Q: What surface of the target does this antibody Fv cover?

A: The target is a head decoration protein, and the Fv covers a patch of short strands and their adjoining loops. All structures and binding outcomes here are computed predictions, and none has been measured.

Q: Here is the target: MGIVFQEGRHAGEFLVSEGNGNIARETGTIKAGVGHLEAGAVLGQITADKTFVPVNPDATDGSQTAKAILFAGVNATTTAQRATLMVRLCEVNAEALVWPSGTTGAEIAAALAQLADHFIIAR

And the starting heavy (HC) and light (LC) chains: VH: EVQLVESGGDLVKPGGSLKLSCAASRFTIKNKGLSWVRQTPDKRLEWVATITAYSGETYYPDSVKGRFTISRDNAKNTLYLQMSSLRSEDTAMYYCARNLDPENLYWGQGTSVTVSS VL: DVVMTQTPLSLPVSLGDQASISCRSSQSLLYDDGYNYLHWYLQKPGQSPKVLMYKVSIRKSGVSDRFSGSGSGTDFTLKISRVEAEDLGVYFCSQTYDDPLTFGAGTKLELK

Co-folded model of the target and the binder:
Amino acid sequence: MGIVFQEGRHAGEFLVSEGNGNIARETGTIKAGVGHLEAGAVLGQITADKTFVPVNPDATDGSQTAKAILFAGVNATTTAQRATLMVRLCEVNAEALVWPSGTTGAEIAAALAQLADHFIIAR
Amino acid sequence: EVQLVESGGDLVKPGGSLKLSCAASRFTIKNKGLSWVRQTPDKRLEWVATITAYSGETYYPDSVKGRFTISRDNAKNTLYLQMSSLRSEDTAMYYCARNLDPENLYWGQGTSVTVSS
Amino acid sequence: DVVMTQTPLSLPVSLGDQASISCRSSQSLLYDDGYNYLHWYLQKPGQSPKVLMYKVSIRKSGVSDRFSGSGSGTDFTLKISRVEAEDLGVYFCSQTYDDPLTFGAGTKLELK
Repeated sequence: MGIVFQEGRHAGEFLVSEGNGNIARETGTIKAGVGHLEAGAVLGQITADKTFVPVNPDATDGSQTAKAILFAGVNATTTAQRATLMVRLCEVNAEALVWPSGTTGAEIAAALAQLADHFIIAR
Repeated sequence: EVQLVESGGDLVKPGGSLKLSCAASRFTIKNKGLSWVRQTPDKRLEWVATITAYSGETYYPDSVKGRFTISRDNAKNTLYLQMSSLRSEDTAMYYCARNLDPENLYWGQGTSVTVSS
Repeated sequence: DVVMTQTPLSLPVSLGDQASISCRSSQSLLYDDGYNYLHWYLQKPGQSPKVLMYKVSIRKSGVSDRFSGSGSGTDFTLKISRVEAEDLGVYFCSQTYDDPLTFGAGTKLELK
């Protein structure tokens, strides 16, 4: 598909505020095979290889714990992609975050608490 | 060691349908990204479909979008590719693959699909 | 999509020869991390393709040091210092710089 008439979420539109300089953001690797991820996607990190995937509360590989929020959309369908991640010290609009299909309200609340441990505060 | 075994390839006429299977063993497909890649008779390798590890979303190139459907059955540990409206250019060896990252790539042995009048 | 162009498409050799295969991409494969996301596969007769080299010059575990890769940006080369019978088959380059991954058309390494 070469043309998209309806744009997805814009980079950083979920952000309310962030710490000065480069404190809030890091570059991470999105694992190949996760598909198209939008800005605001909540991510967990695979312990074994340090790659980021959509948070998966049912996992046991590290990705069950929310650790980051994707700054700008990426396509990691067949390739791993480097991406800018919000990893600490920012405020985000909770309603602008993107969750895997079927994520329950209780799972969202738990993930937001996990992000708050790194001072990523959802409002 | 992981194993992927494709099956269901056949000779079909243009406009026909076919469903391929890929049985996985020695690993579970749950929470894994899975793909189909095909090799045409001129040896070209083309990505055909991916189903994502977590949300189960599906992705296709324009050449097969709307005609092919990738799906999985985690209970049977099996990946599927439903092909419809087949064309002669779909003639290929079809491989299933776990992860297309070169460092961790595993391919099956392939199943042959021929689309011919 | 990133187009990968391989040359030659057929490379007849004698055992013991040096062989060289070229791969060119339609855009740079170099990321800011200093790596080029260009990989090499070998498909032996009757088998599926298997990874030989990744990120230009990193050999997959178990691959002979007779294989070496070089290049950066858009131009890449795979060299075999002394061809052995086990090296015969079709060599593909591929890129994982941009989605979707794409492959070259292949180079068949075969005996004269």

Numbering is sequential along each chain, and the template is the best design so far. The first mutant has HC E57D and LC Y31F. HC E57 grazes target H36, while LC Y31 hydrogen-bonds to target Q81 and rests on R82. What is the predicted consequence?

A: Greatly reduced binding, with no reliable pose. Losing the tyrosine hydroxyl may matter, though neither swap is isolated.

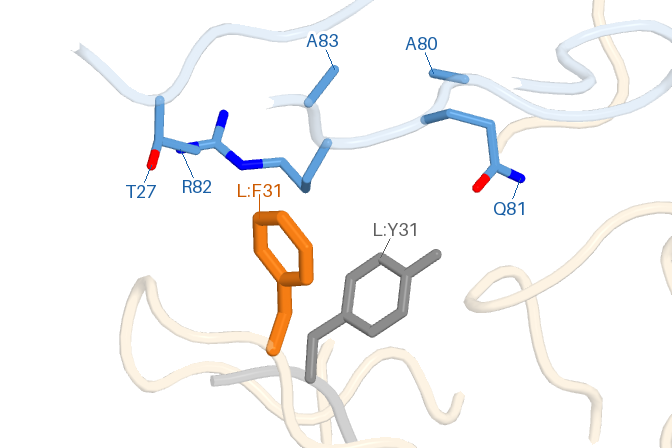
LC Y31F near target Q81 and R82, with the old side chain gray, the new one orange and the target blue. These views use one predicted model apiece and draw its polar contacts as dashes; only those that persist from model to model count as bonds in the text.

Q: Next come HC Y54R and LC T96S. HC Y54 lies against target V53 and N56, and LC T96 against target T79. Is this mutant predicted to bind worse?

A: No, better, and it becomes the template. HC R54 meets target N56 and P57 and forms a salt bridge with E107. LC S96 keeps its contact, and LC D33 gains a salt bridge to target R82. The added charge pairing plausibly helps.

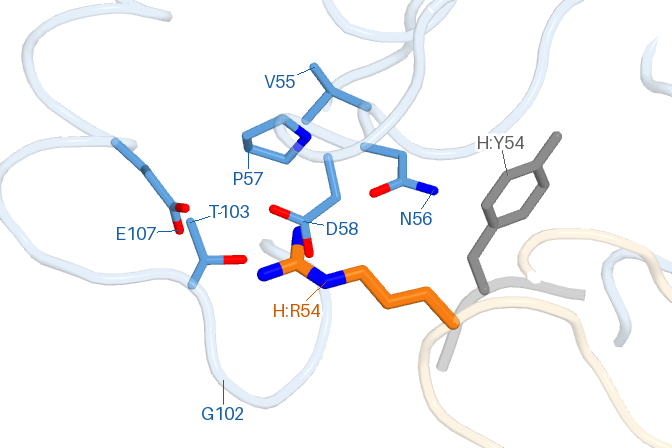
HC Y54R near target N56, P57 and E107.

Q: LC Y31F with LC D33G changes two neighbors of target R82, the tyrosine also bonding to target Q81. Would dropping this mutant mean missing a better binder?

A: No, predicted binding falls steeply, with no dependable pose. Removing both a hydrogen bond and a salt bridge probably weakens this patch.

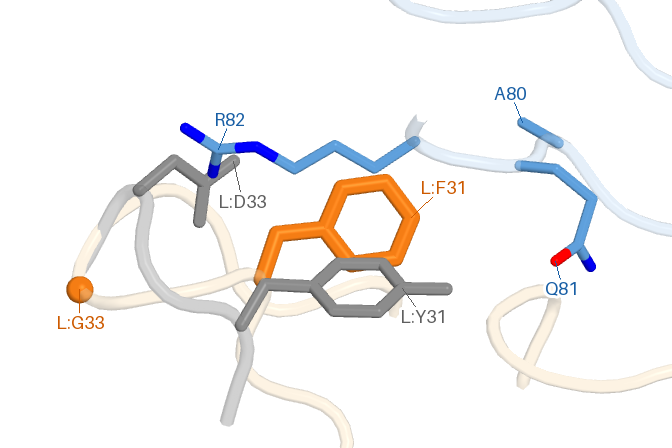
LC Y31F and D33G near target Q81 and R82.

Q: LC D99 hydrogen-bonds to target N75, T78 and the T77–T79 backbone, which LC P100 only skirts. Do LC D99L and P100H make the association less stable?

A: Yes, much less stable in the model, which finds no convincing pose. Leucine's side chain cannot accept those hydrogen bonds, and losing proline may also reshape the loop.

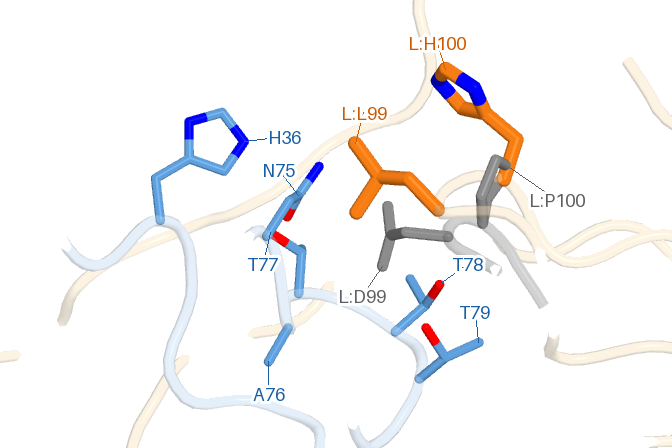
LC D99L and P100H, laid onto the template's pose, near target N75 and T77–T79.

Q: HC A53 has no lasting contact, and HC R54 meets target N56, P57 and E107. How would you summarise HC A53L with R54Y?

A: Enhanced predicted binding, so both carry forward. HC L53 nestles against target V34 and V53 and makes a backbone hydrogen bond with G33. HC Y54 touches target V53 and N56 and bonds to D61 and S63. Covering the valines likely helps offset the lost salt bridges to target E107 and R82.

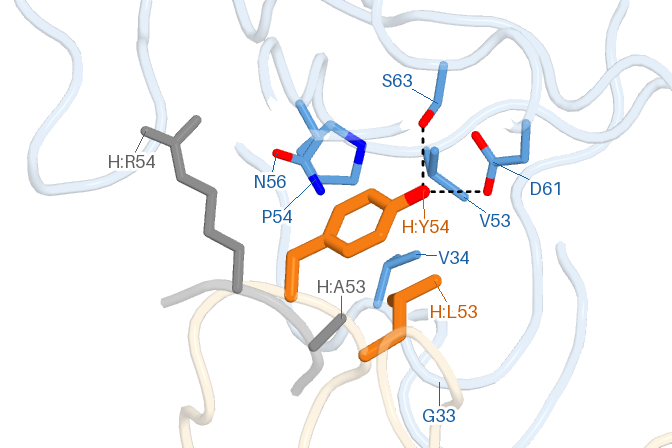
HC A53L and R54Y near target V34, V53, D61 and S63.

Q: HC Y54R, HC L100T and LC Y37Q replace that tyrosine, a leucine on target T78 and a tyrosine bonded to target R82. Is this worse than the template?

A: Yes, predicted binding is far worse, and no pose is trustworthy. HC R54 features in an earlier gain, so the cost may come from its changed surroundings or the other swaps.

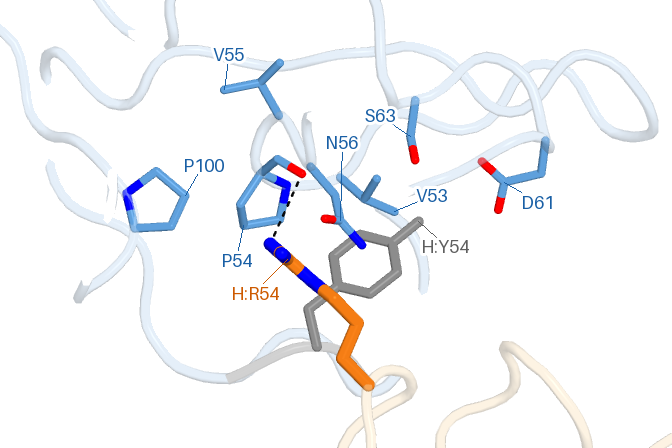
HC Y54R near target V53, N56, D61 and S63.

Q: Take HC T52L, HC Y59K and LC S96N. HC T52 touches target V34, HC Y59 covers target G35, H36 and T77, and LC S96 meets target T79. Would skipping it lose a better binder?

A: No, expected binding declines sharply, leaving no clear pose. Losing the tyrosine's ring and its bond to the target H36 backbone could be responsible, as could crowding from the other swaps.

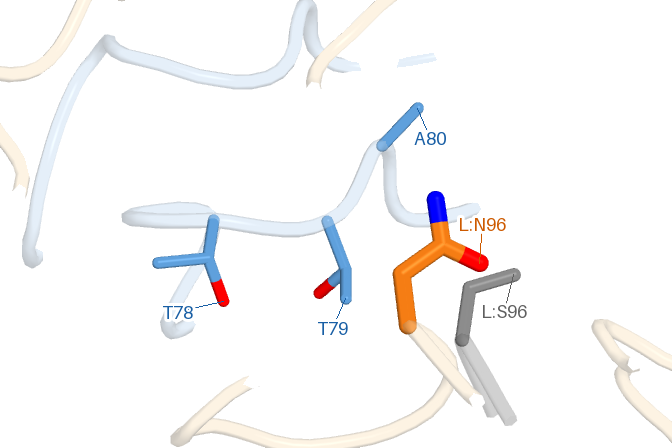
LC S96N, laid onto the template's pose, near target T78–A80.

Q: LC D33 now just brushes target R82, LC Y97 bonds through its backbone to target Q81, and LC D98 grazes target T79 and Q81. Do LC D33E, Y97S and D98E destabilize the complex?

A: Yes, it is predicted to be less stable. LC E33 has no persistent contact, LC S97 only grazes target Q81, and LC E98 stays peripheral. The tyrosine may help position its backbone for bonding.

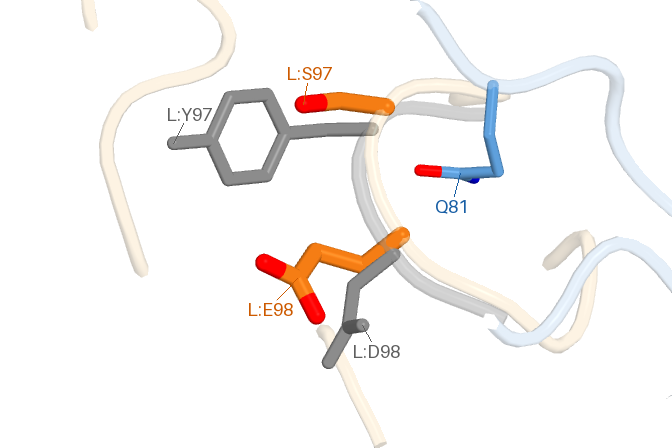
LC Y97S and D98E near target Q81.

Q: LC Y37Q and D99L replace hydrogen-bond partners of target R82 and T77–T79, respectively. What happens to binding?

A: It is predicted to drop greatly, with no credible pose. Both swaps appear in earlier losses, but never alone. Losing the aspartate's network is a likely cause.

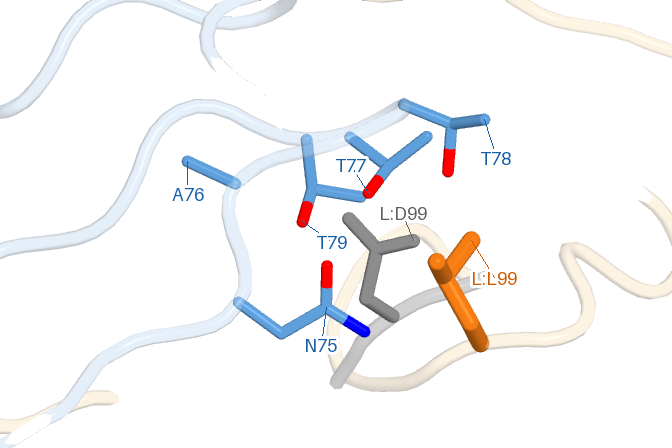
LC D99L, laid onto the template's pose, near target N75–T79.

Q: HC G33 lightly touches target G33, as LC D98 does target T79 and Q81. Does HC G33T with LC D98Q bind worse?

A: Yes, far worse by prediction. HC T33 bonds to the target G33 backbone, but the pose shifts. Despite gains elsewhere, HC L53 loses its hold on target G33 and V34. The added side chain may displace it.

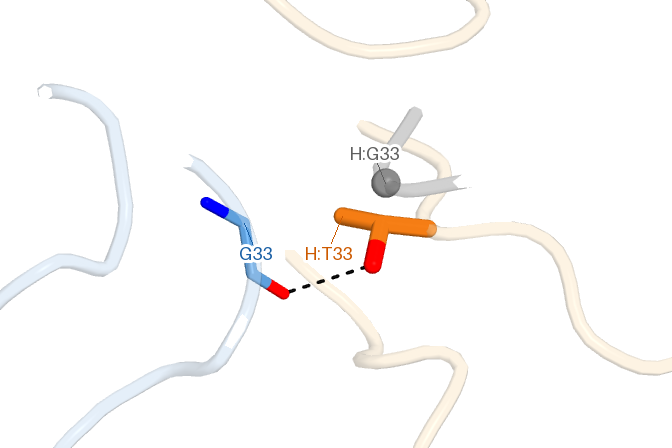
HC G33T near target G33.

Q: HC G33L and LC D99N alter that same glycine and the aspartate holding target T77–T79. If I leave this mutant out, do I miss an improvement?

A: No, computed binding is much weaker, and the pose is unresolved. Leucine may not fit, and neutral asparagine gives up one of aspartate's accepting oxygens. Either could explain it.

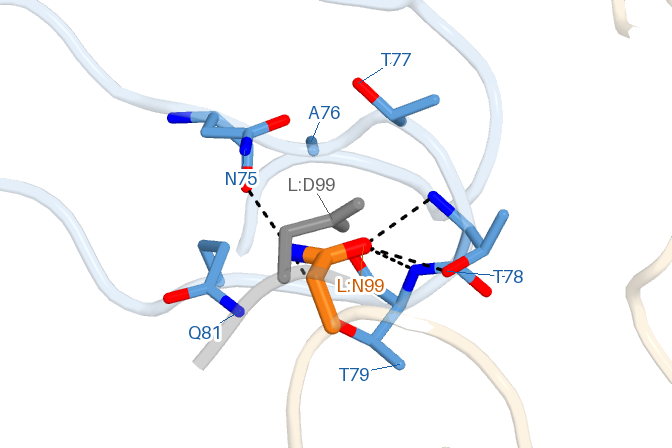
LC D99N near target N75 and T77–T79.

Q: HC T52 and L53 both touch target V34, and the leucine also meets target G33 and V53. Do HC T52I and L53F loosen the association?

A: Yes, the prediction is far less stable, with no reliable placement. The site may lack room for the extra bulk.

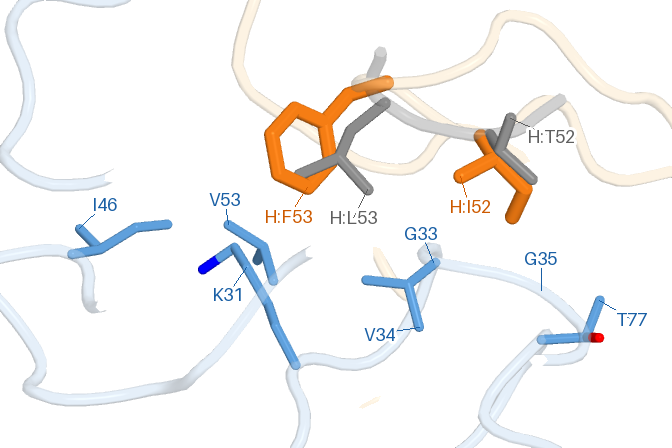
HC T52I and L53F, laid onto the template's pose, near target G33, V34 and V53.

Q: HC T52A trims the threonine on target V34, and LC Y31D replaces a tyrosine that rests on target R82 and bonds to its backbone. What is the effect?

A: Stronger predicted binding, making this the template. HC A52 only brushes target G33–G35, while LC D31, D32 and D33 all form salt bridges with target R82. That acidic cluster probably helps, though the alanine may contribute.

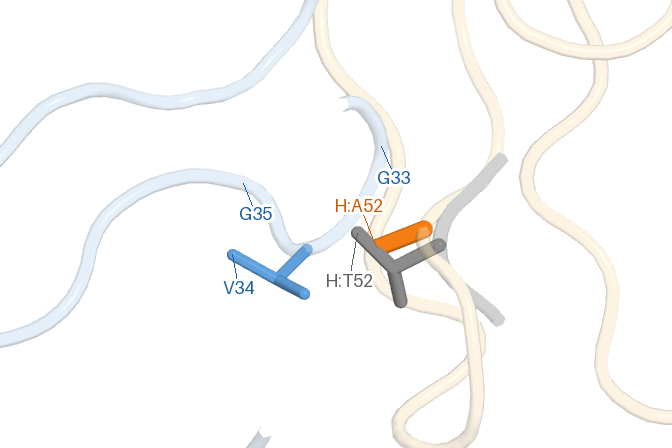
HC T52A near target G33, V34 and G35.

Q: HC K32Y, S55N, E57D and N104D all replace residues without steady target contacts. Is this mutant worse?

A: No, it is predicted to bind better, and all four are kept. HC D104 grazes target K31, the others still lack steady partners, and HC L53 loses a contact with target K31. These contacts do not explain the gain.

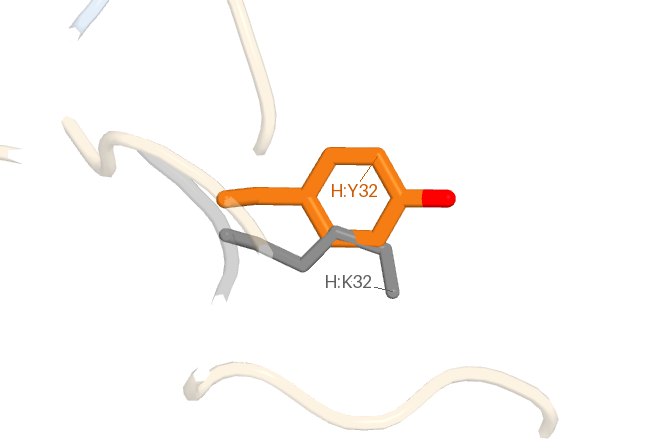
HC K32Y, with no target residue close enough to draw.

Q: Consider HC G56N, LC V56A and LC L101V. Only the leucine holds the target, touching T79 and bonding through its backbone to T78. Would dropping this one cost me a better binder?

A: Yes, keep it as the template, since predicted binding improves. LC V101 retains the bond and now rests on target T78. HC Y54 trades target V53, N56 and S63 for V34 and L37. The other two positions still have no steady contact, so the benefit may come from repacking.

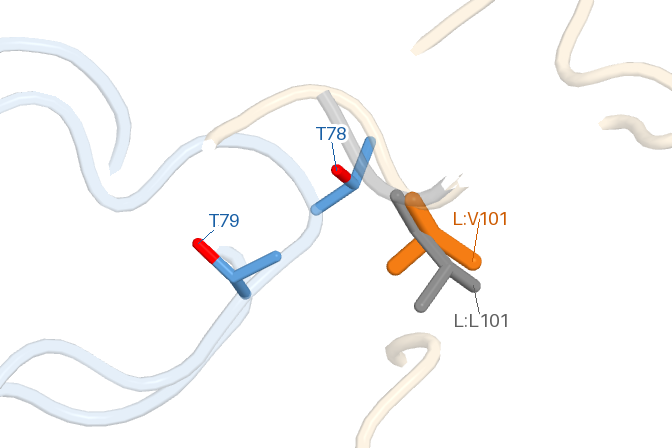
LC L101V near target T78 and T79.

Q: HC N99 touches target A32, while HC T28 and LC Y35 have no regular partner. Do HC T28S, HC N99D and LC Y35D make the association less stable?

A: No, modelled stability is about the same, so the template stays. HC D99 still touches target A32 and the other two remain unengaged. LC D32 and D33 lose some contact with target R82, at no apparent net cost.

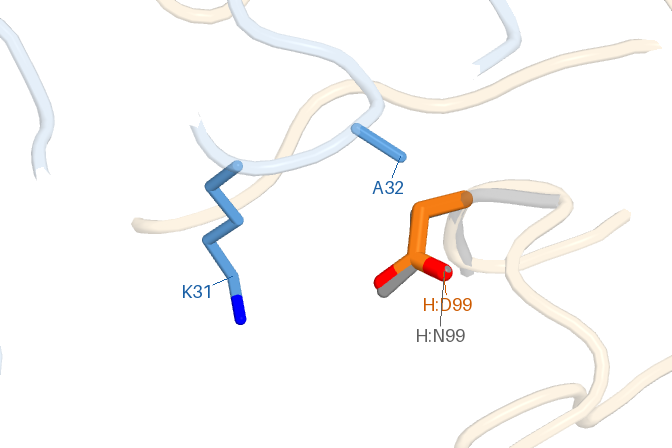
HC N99D near target K31 and A32.

Q: Which design is best overall?

A: The template completed by HC G56N, LC V56A and LC L101V: VH: EVQLVESGGDLVKPGGSLKLSCAASRFTIKNYGLSWVRQTPDKRLEWVATIALYNNDTYYPDSVKGRFTISRDNAKNTLYLQMSSLRSEDTAMYYCARNLDPEDLYWGQGTSVTVSS VL: DVVMTQTPLSLPVSLGDQASISCRSSQSLLDDDGYNYLHWYLQKPGQSPKVLMYKASIRKSGVSDRFSGSGSGTDFTLKISRVEAEDLGVYFCSQSYDDPVTFGAGTKLELK

It also carries HC K32Y, T52A, A53L, S55N, E57D and N104D, plus LC Y31D and T96S. It is predicted to bind far better than the start, with a confidently modelled interface in which HC Y32 reaches target K31 and HC N55 hydrogen-bonds to target S101.

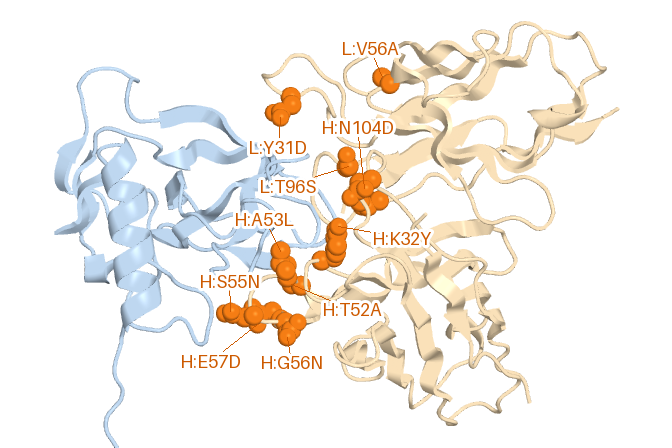
The final complex, with the target pale blue, the binder pale orange and side chains that differ from the start as orange spheres.

Q: What does this target want from a binder?

A: The predictions favor aspartate at LC 99 to grip the target's T77–T79 loop, and acidic side chains at LC 31–33 around target R82. They also favor leucine at HC 53 against target V34 and V53, with tyrosines at HC 54 and 59 along the target's V34–L37 strand.

They disfavor mutants that enlarge HC 33 or 52, put phenylalanine at HC 53 or LC 31, or replace HC Y59, LC Y97 or LC D99. Because the swaps come in groups, each single-position preference remains an inference.